The binder, an 83-residue miniprotein, covered a strand edge and a neighbouring loop on a DUF1830 domain-containing protein from Anthocerotibacteraceae.

Target sequence: MEQQGIDGPPPVPEDQQIHCAFANDTPNLQIIRIENIEGWYFERVVFPGQTLGFRATVEAVVQIYTCDHAGCLLDDHVRCLDLCVEGPFEGCTIRTLTNQIS

Starting binder sequence: MIKIIIEPRGRDYAVTLESDDEDDKRRISDLLKKAIIYAALAEGGEEVAIEGPVNEVEVEDEEEARKLARALKRELGDAEIIQ

The predicted pose of the binder on its target:
């Protein structure tokens, strides 16, 4: 908890934050990391088939590492602006149900 | 064609999306995940994780279900709302 960034919202006012979704559509474990924003460090493991929603800033860039038995390698960079989720869903109250597709 | 089905579910309503087309199923899941994430973060959440594909969500009342269904139809294009 003594690192430069504590897990928490991006270091900007809420109205300057964007909502992002990152999907790991690979069979491999991925790690996403944002370190280009001063005062803020974000790193998460995203398991195969998982989609992670998170808050970021418009300037944030996600580094994507793909991991296999040999290790983790930087695979790509993506702007959080390109991961932004924006709605026509404003004002909707949504809950996730258990999904059983037959 | 994607079907957007609104049905009562106990005290809530389910909005279920169905299609026989595998490409549609992926589009459905991607869009619903975005809707879930948007809603969760808009309510003050910092992050949310969704495991695997989804094809339905639950809302508290019928008016909200219709509003969501219209929004989904707008994003998906060739879809029909069934109630």
């Amino acid at each position: 908890m003594e690192q430069q960034g504590i897990d928490g919202p991006p270091p900007v006012p809420e109205d300057q934050q964007i909502h992002c979704a990152f999907a790991n559509d690979t069979p491999n474990l991925q790690i996403i990391r944002i370190e280009n924003i001063e005062g803020w460090y974000f790193e998460r493991v995203v398991f195969p088939g998982q989609t992670l929603g998170f808050r970021a800033t418009v300037e944030a860039v996600v580094q994507i590492y793909t991991c296999d038995h040999a290790g983790c390698l930087l695979d790509d960079h993506v702007r959080c602006l390109d991961l932004c989720v924006e709605g026509p869903f404003e004002g909707c109250t949504i809950r996730t149900l258990t999904n059983q597709i037959s | 064609m994607i079907k957007i089905i609104i049905e009562p579910r106990g005290r809530d309503y389910a909005v279920t999306l169905e299609s026989d087309d595998e490409d549609d199923k992926r589009r459905i899941s991607d869009l619903l995940k975005k809707a879930i994430i948007y809603a969760a973060l808009a309510e003050g959440g910092e992050e949310v994780a969704i495991e695997g594909p989804v094809n339905e969500v639950e809302v508290e009342d019928e008016e909200e279900a219709r509003k969501l269904a219209r929004a989904l139809k707008r994003e998906l294009g060739d879809a029909e709302i069934i109630q």

Binder strand 3 paired with target G49 to G53, and helix 1 lay alongside. Both binder helices and strand 4 met the target loop from V85 to R95. Nothing was measured in a lab; all structures and outcomes were computed. Each variant was built on the reference, the best design so far, and compared with it.

## Variant 1: I37R, V48L, A71Y

Binder I37 (helix 1) and V48 (strand 3) rested on target G53, and A71 (helix 2) on target P88 and F89. Predicted affinity fell far below the reference. No reliable pose emerged. All three side chains grew, so crowding was a plausible cause.

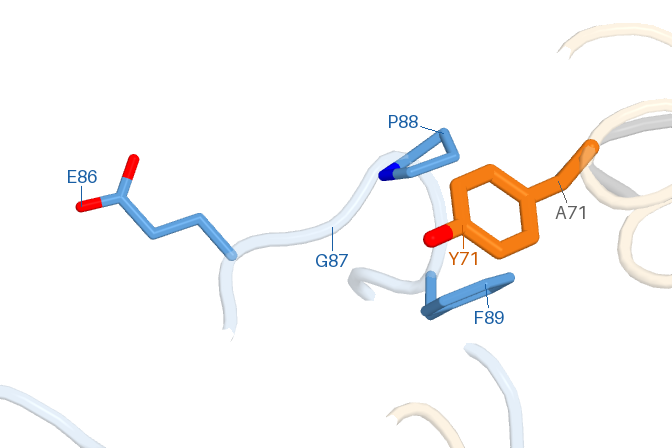
A71Y, overlaid on the earlier design's pose near target P88 and F89, with the old side chain gray, the new one orange and target residues blue. Here and below, any dashes link polar atoms that lie close in one sampled model; the description keeps to bonds found in a majority of the models.

## Variant 2: E47V, E51R, E58D

Binder loop residue E47 formed a salt bridge with target R44, E51 hydrogen-bonded to target Q50, and E58 paired with the target R95 backbone. The variant was expected to bind less avidly than the reference. V47 offered only nonpolar contact and R51 scarcely reached Q50, while D58 kept the pairing. The lost polar bonds may have been responsible.

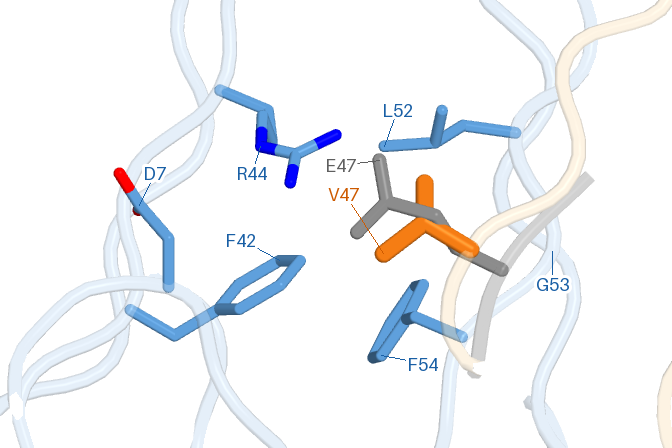
E47V beside target F42, R44, L52 and F54.

## Variant 3: E46Q, E47Q, A71M

Binder loop residue E46 only brushed the target, E47 bridged to target R44, and A71 touched target P88 and F89. The prediction showed essentially no change in affinity. Q47 hydrogen-bonded to R44, suggesting that a neutral group of equal reach could replace the charge. Q46 stayed peripheral, and M71 kept alanine's partners.

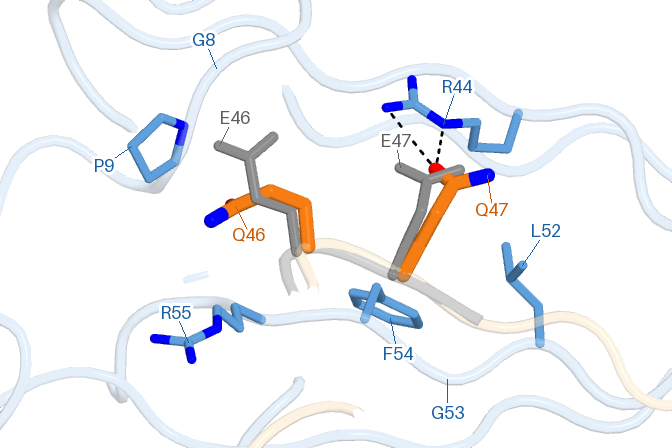
E47Q and E46Q near target P9, R44 and F54.

## Variant 4: L41I, E60Q, K67I

Binder L41 (helix 1) lay against target H19 and F54, loop residue E60 against target T93, and K67 (helix 2) against target C92. Predicted affinity was compromised. I41 and I67 kept those contacts, but Q60 left T93, and binder K33 lost its hydrogen bond to target T51. Isoleucine's branching near the backbone may have suited the helices poorly.

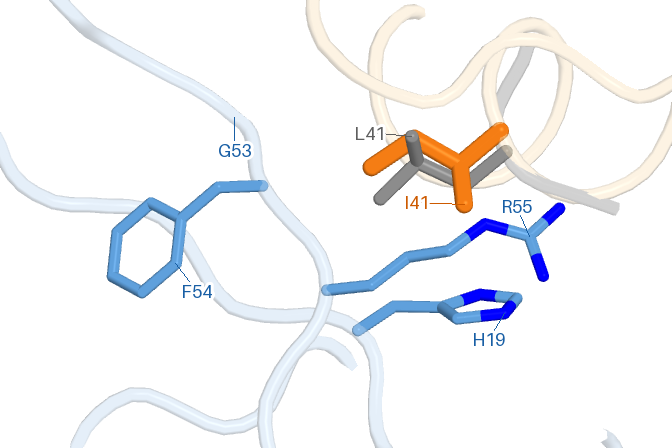
L41I among target H19, G53, F54 and R55.

## Variant 5: E43D, E51D, E64R

Binder E43 (helix 1) and E64 (helix 2) grazed target T93, while E51 hydrogen-bonded to target Q50. With these mutations, modelled affinity held steady. D51 preserved the bond, D43 had no lasting contact, and R64 remained marginal. Positions 43 and 64 probably contributed little here.

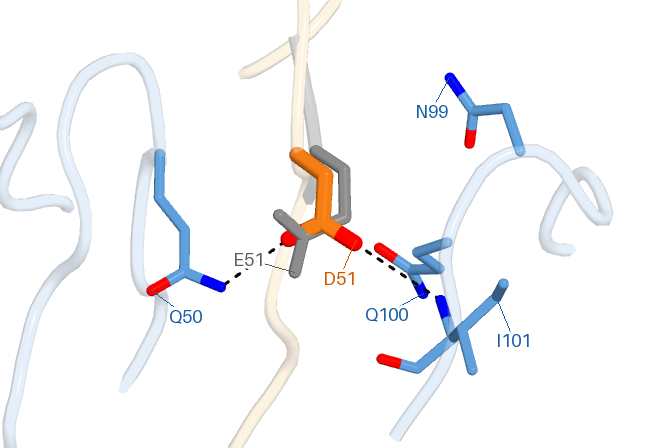
E51D beside target Q50 and Q100.

## Variant 6: I37Y, E58D, E64Q

Binder I37 sat on target G53, E58 paired with the target R95 backbone, and E64 lay at the rim. Computed affinity was greatly diminished, and the binder found no dependable pose. E58D had been compatible with docking in variant 2, so suspicion fell mainly on the large ring at 37.

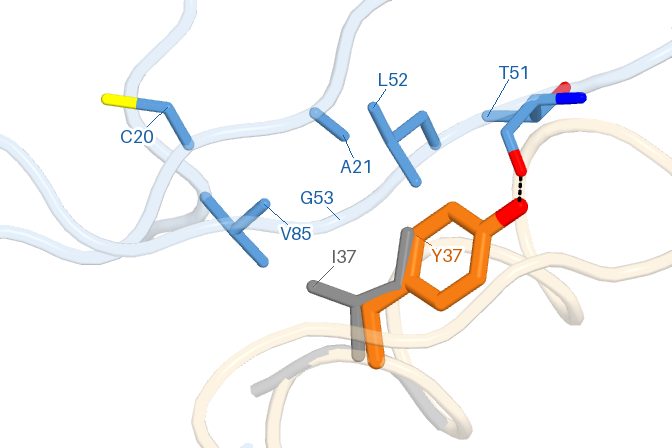
I37Y near target A21, T51 and G53.

## Variant 7: L41I, E46F, E64D

Binder L41 contacted target H19 and F54, whereas E46 and E64 made only glancing contact. This binder was predicted to bind far less avidly than the reference. I41 kept its partners, F46 spread over target D7 to P9 and F42, and D64 stayed peripheral. The added contacts did not explain the drop, though L41I had now featured in two losses.

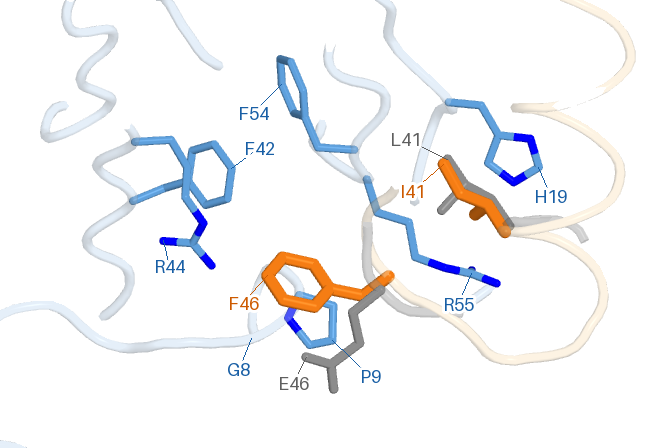
L41I and E46F near target P9, H19, F42 and F54.

## Variant 8: E46D, I50V, K67R

Binder E46 skimmed target P9, I50 (strand 3) paired with the target T51 backbone, and K67 touched target C92. The variant gave a predicted gain in affinity and became the reference, carrying all three mutations forward. D46 settled against P9, V50 kept the pairing, and R67 hydrogen-bonded to the target G91 backbone. Binder I37 also reached T51. Arginine's hold on the loop may have helped, but no mutation was tested alone.

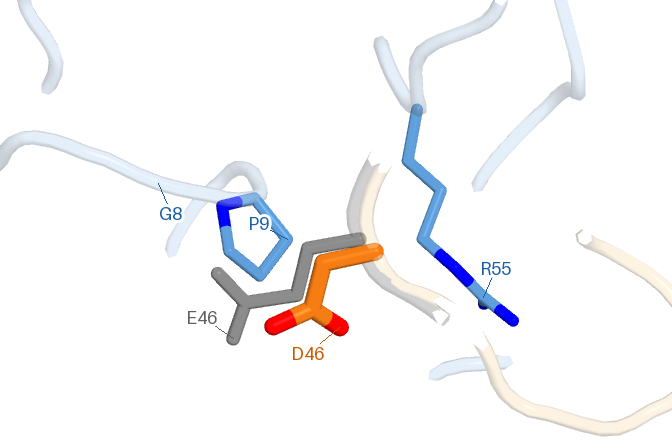
E46D beside target G8, P9 and R55.

## Variant 9: I36Y, I37Q, R67L

In binder helix 1, I36 touched target T96 and I37 touched target T51 and G53, while R67 in helix 2 bonded to target G91. Predicted affinity was severely compromised, with no trustworthy pose. Leucine could not supply arginine's hydrogen bond, and the helix 1 mutations may have spoiled the nonpolar fit.

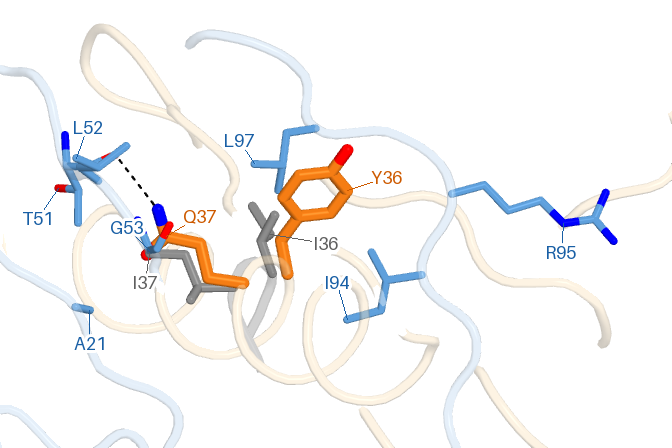
I37Q and I36Y near target T51, G53 and I94.

## Variant 10: Y38N, L41Q, V50R

Binder Y38 (helix 1) stretched along target V85 to E90, L41 covered target H19, G53 and F54, and V50 paired with target T51. Modelled affinity fell steeply, and the placement became uncertain. Replacing three largely hydrophobic side chains with polar ones probably removed too much packing.

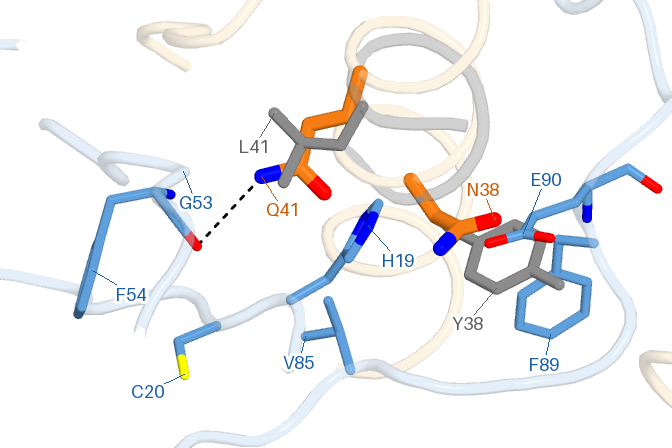
L41Q and Y38N near target H19, F54, V85 and F89.

## Variant 11: I36T, Y38F, E51Y

Binder I36 touched target T96, Y38 lined the target loop, and E51 hydrogen-bonded to target Q50. Predicted affinity declined relative to the reference. T36 hardly reached T96, Y51 lost the bond, and F38 kept only target V85 and G87. Tyrosine's hydroxyl may have helped seat the ring, although all three positions lost something.

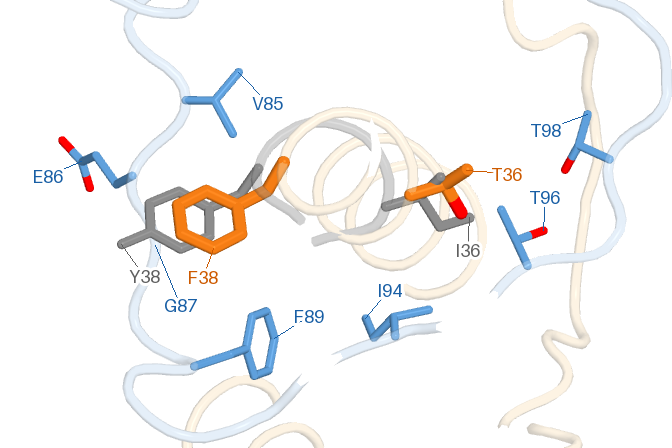
Y38F and I36T near target V85, G87, F89 and T96.

## Variant 12: K33R, E47D, E75Q

Binder K33 (helix 1) bonded to the target G49 backbone, E47 bridged to target R44, and E75 (helix 2) touched target P88. The variant was expected to bind less avidly. All three interactions survived, and R33 added a bond to target T51. The shorter D47 no longer packed against R44, hinting that reach mattered more than charge.

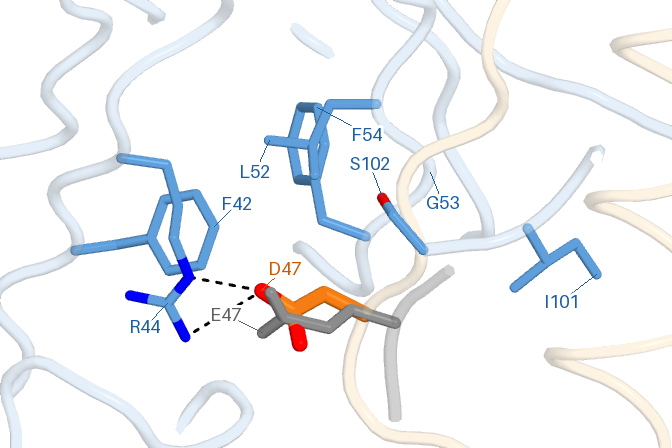
E47D beside target R44 and F54.

## Variant 13: Y38P, G45A, E51A

Binder Y38 lay along the target loop, G45 (a loop residue) made a backbone bond to target R55, and E51 bonded to target Q50. The prediction showed a loss in affinity. P38 gave up target F89 and E90, A51 gave up Q50, and A45 kept its bond. Proline probably cost packing and may also have strained the helix.

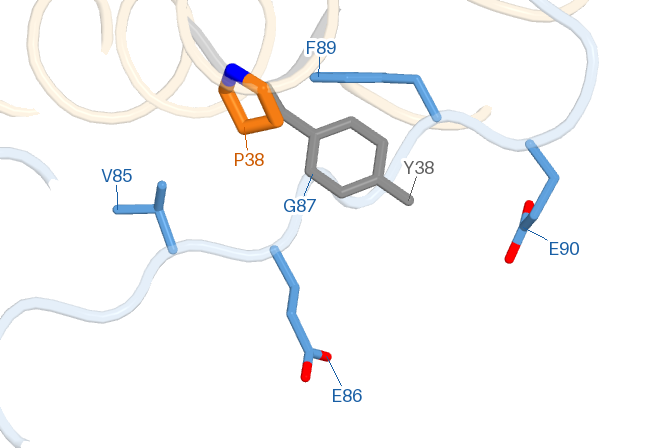
Y38P beside target V85 to G87, F89 and E90.

## Variant 14: I37L, E51T, E64G

Binder I37 rested on target T51 and G53, E51 bonded to target Q50, and E64 was peripheral. Computed affinity was heavily compromised. L37 kept both partners, T51 of the binder still bonded to Q50, and G64 remained marginal, so the contacts explained little. Position 37 may have required isoleucine's exact shape, or glycine may have loosened helix 2.

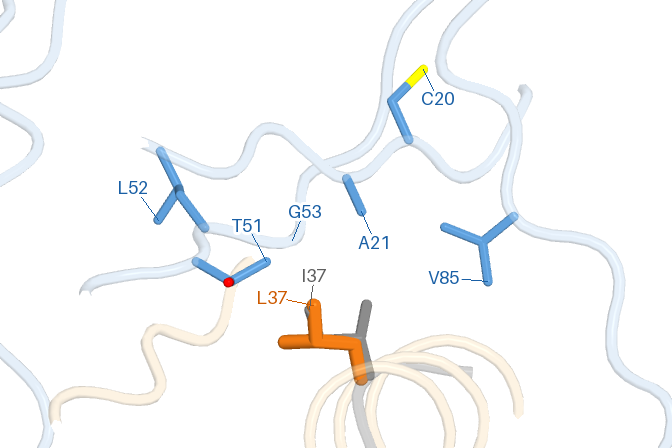
I37L near target A21, T51 and G53.

## Variant 15: A39L, L41A, V57L

Binder A39 (helix 1) and V57 (strand 4) both touched target I94, and L41 covered target H19, G53 and F54. These mutations sent predicted affinity sharply down. A41 reached only H19, and L57 lost steady contact, though L39 still met I94. A gap at 41 and crowding around I94 were plausible causes.

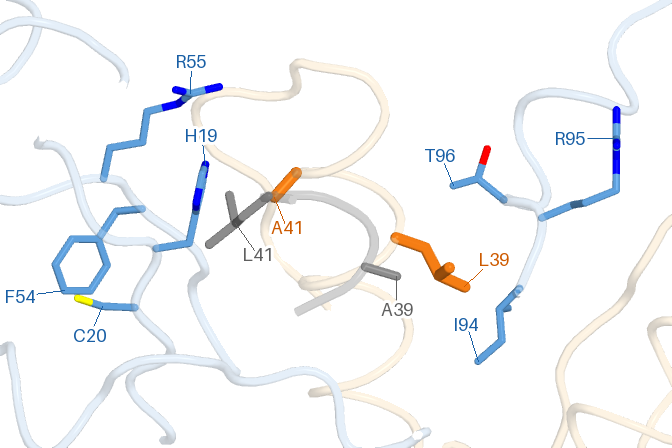
L41A and A39L near target H19, F54 and I94.

## Variant 16: A39S, G45A, E60D

Binder A39 touched target I94, G45 bonded to target R55, and E60 by now formed a salt bridge with target R95. Predicted affinity improved over the reference, and all three mutations were kept. S39 still touched I94 and added hydrogen bonds to the backbone of target C92 and I94, while A45 and D60 preserved their bonds. Serine's small hydroxyl probably suited the exposed loop backbone, though its effect was not isolated.

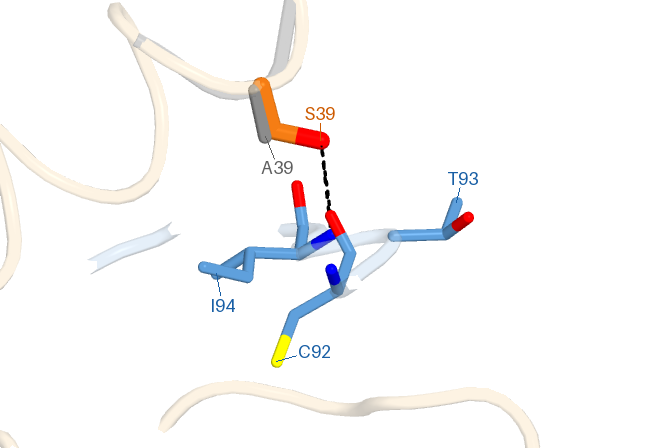
A39S beside target C92, T93 and I94.

## What the predictions favored

Variant 16 was the best design overall, with a confidently modelled interface and predicted affinity far above the start. It carried A39S, G45A, E46D, I50V, E60D and K67R.

Final binder sequence: MIKIIIEPRGRDYAVTLESDDEDDKRRISDLLKKAIIYSALAEGADEVAVEGPVNEVEVDDEEEARRLARALKRELGDAEIIQ

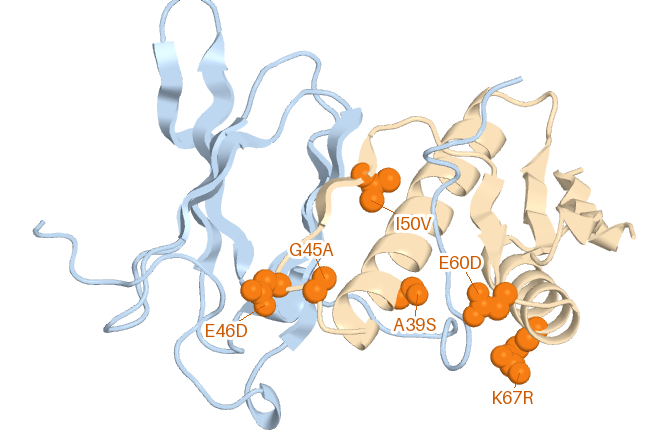
The final complex, with the target pale blue, the binder pale orange and side chains that differ from the start as orange spheres.

Because mutations came in threes, each preference remained an inference. The predictions favored a closely fitted binder helix 1: isoleucine at 37 over target G53, tyrosine at 38 along the V85 to E90 loop, and leucine at 41 by target H19. Every variant that changed one of these lost predicted affinity, even with conservative substitutions. Backbone pairing through binder 48, 50, 52 and 58 and nonpolar cover for target F89 and I94 completed the core.

Around it, the predictions favored hydrogen-bond donors facing the target loop backbone, a small serine at binder 39 and arginine at 67. They also favored glutamate or glutamine at 47 for target R44, an acid at 51 for target Q50, and aspartate at 46 and 60 for target P9 and R95. The changes to avoid were bulky or polar residues at 37, smaller ones at 38 or 41, and added hydrophobic bulk at 39, 46 or 57.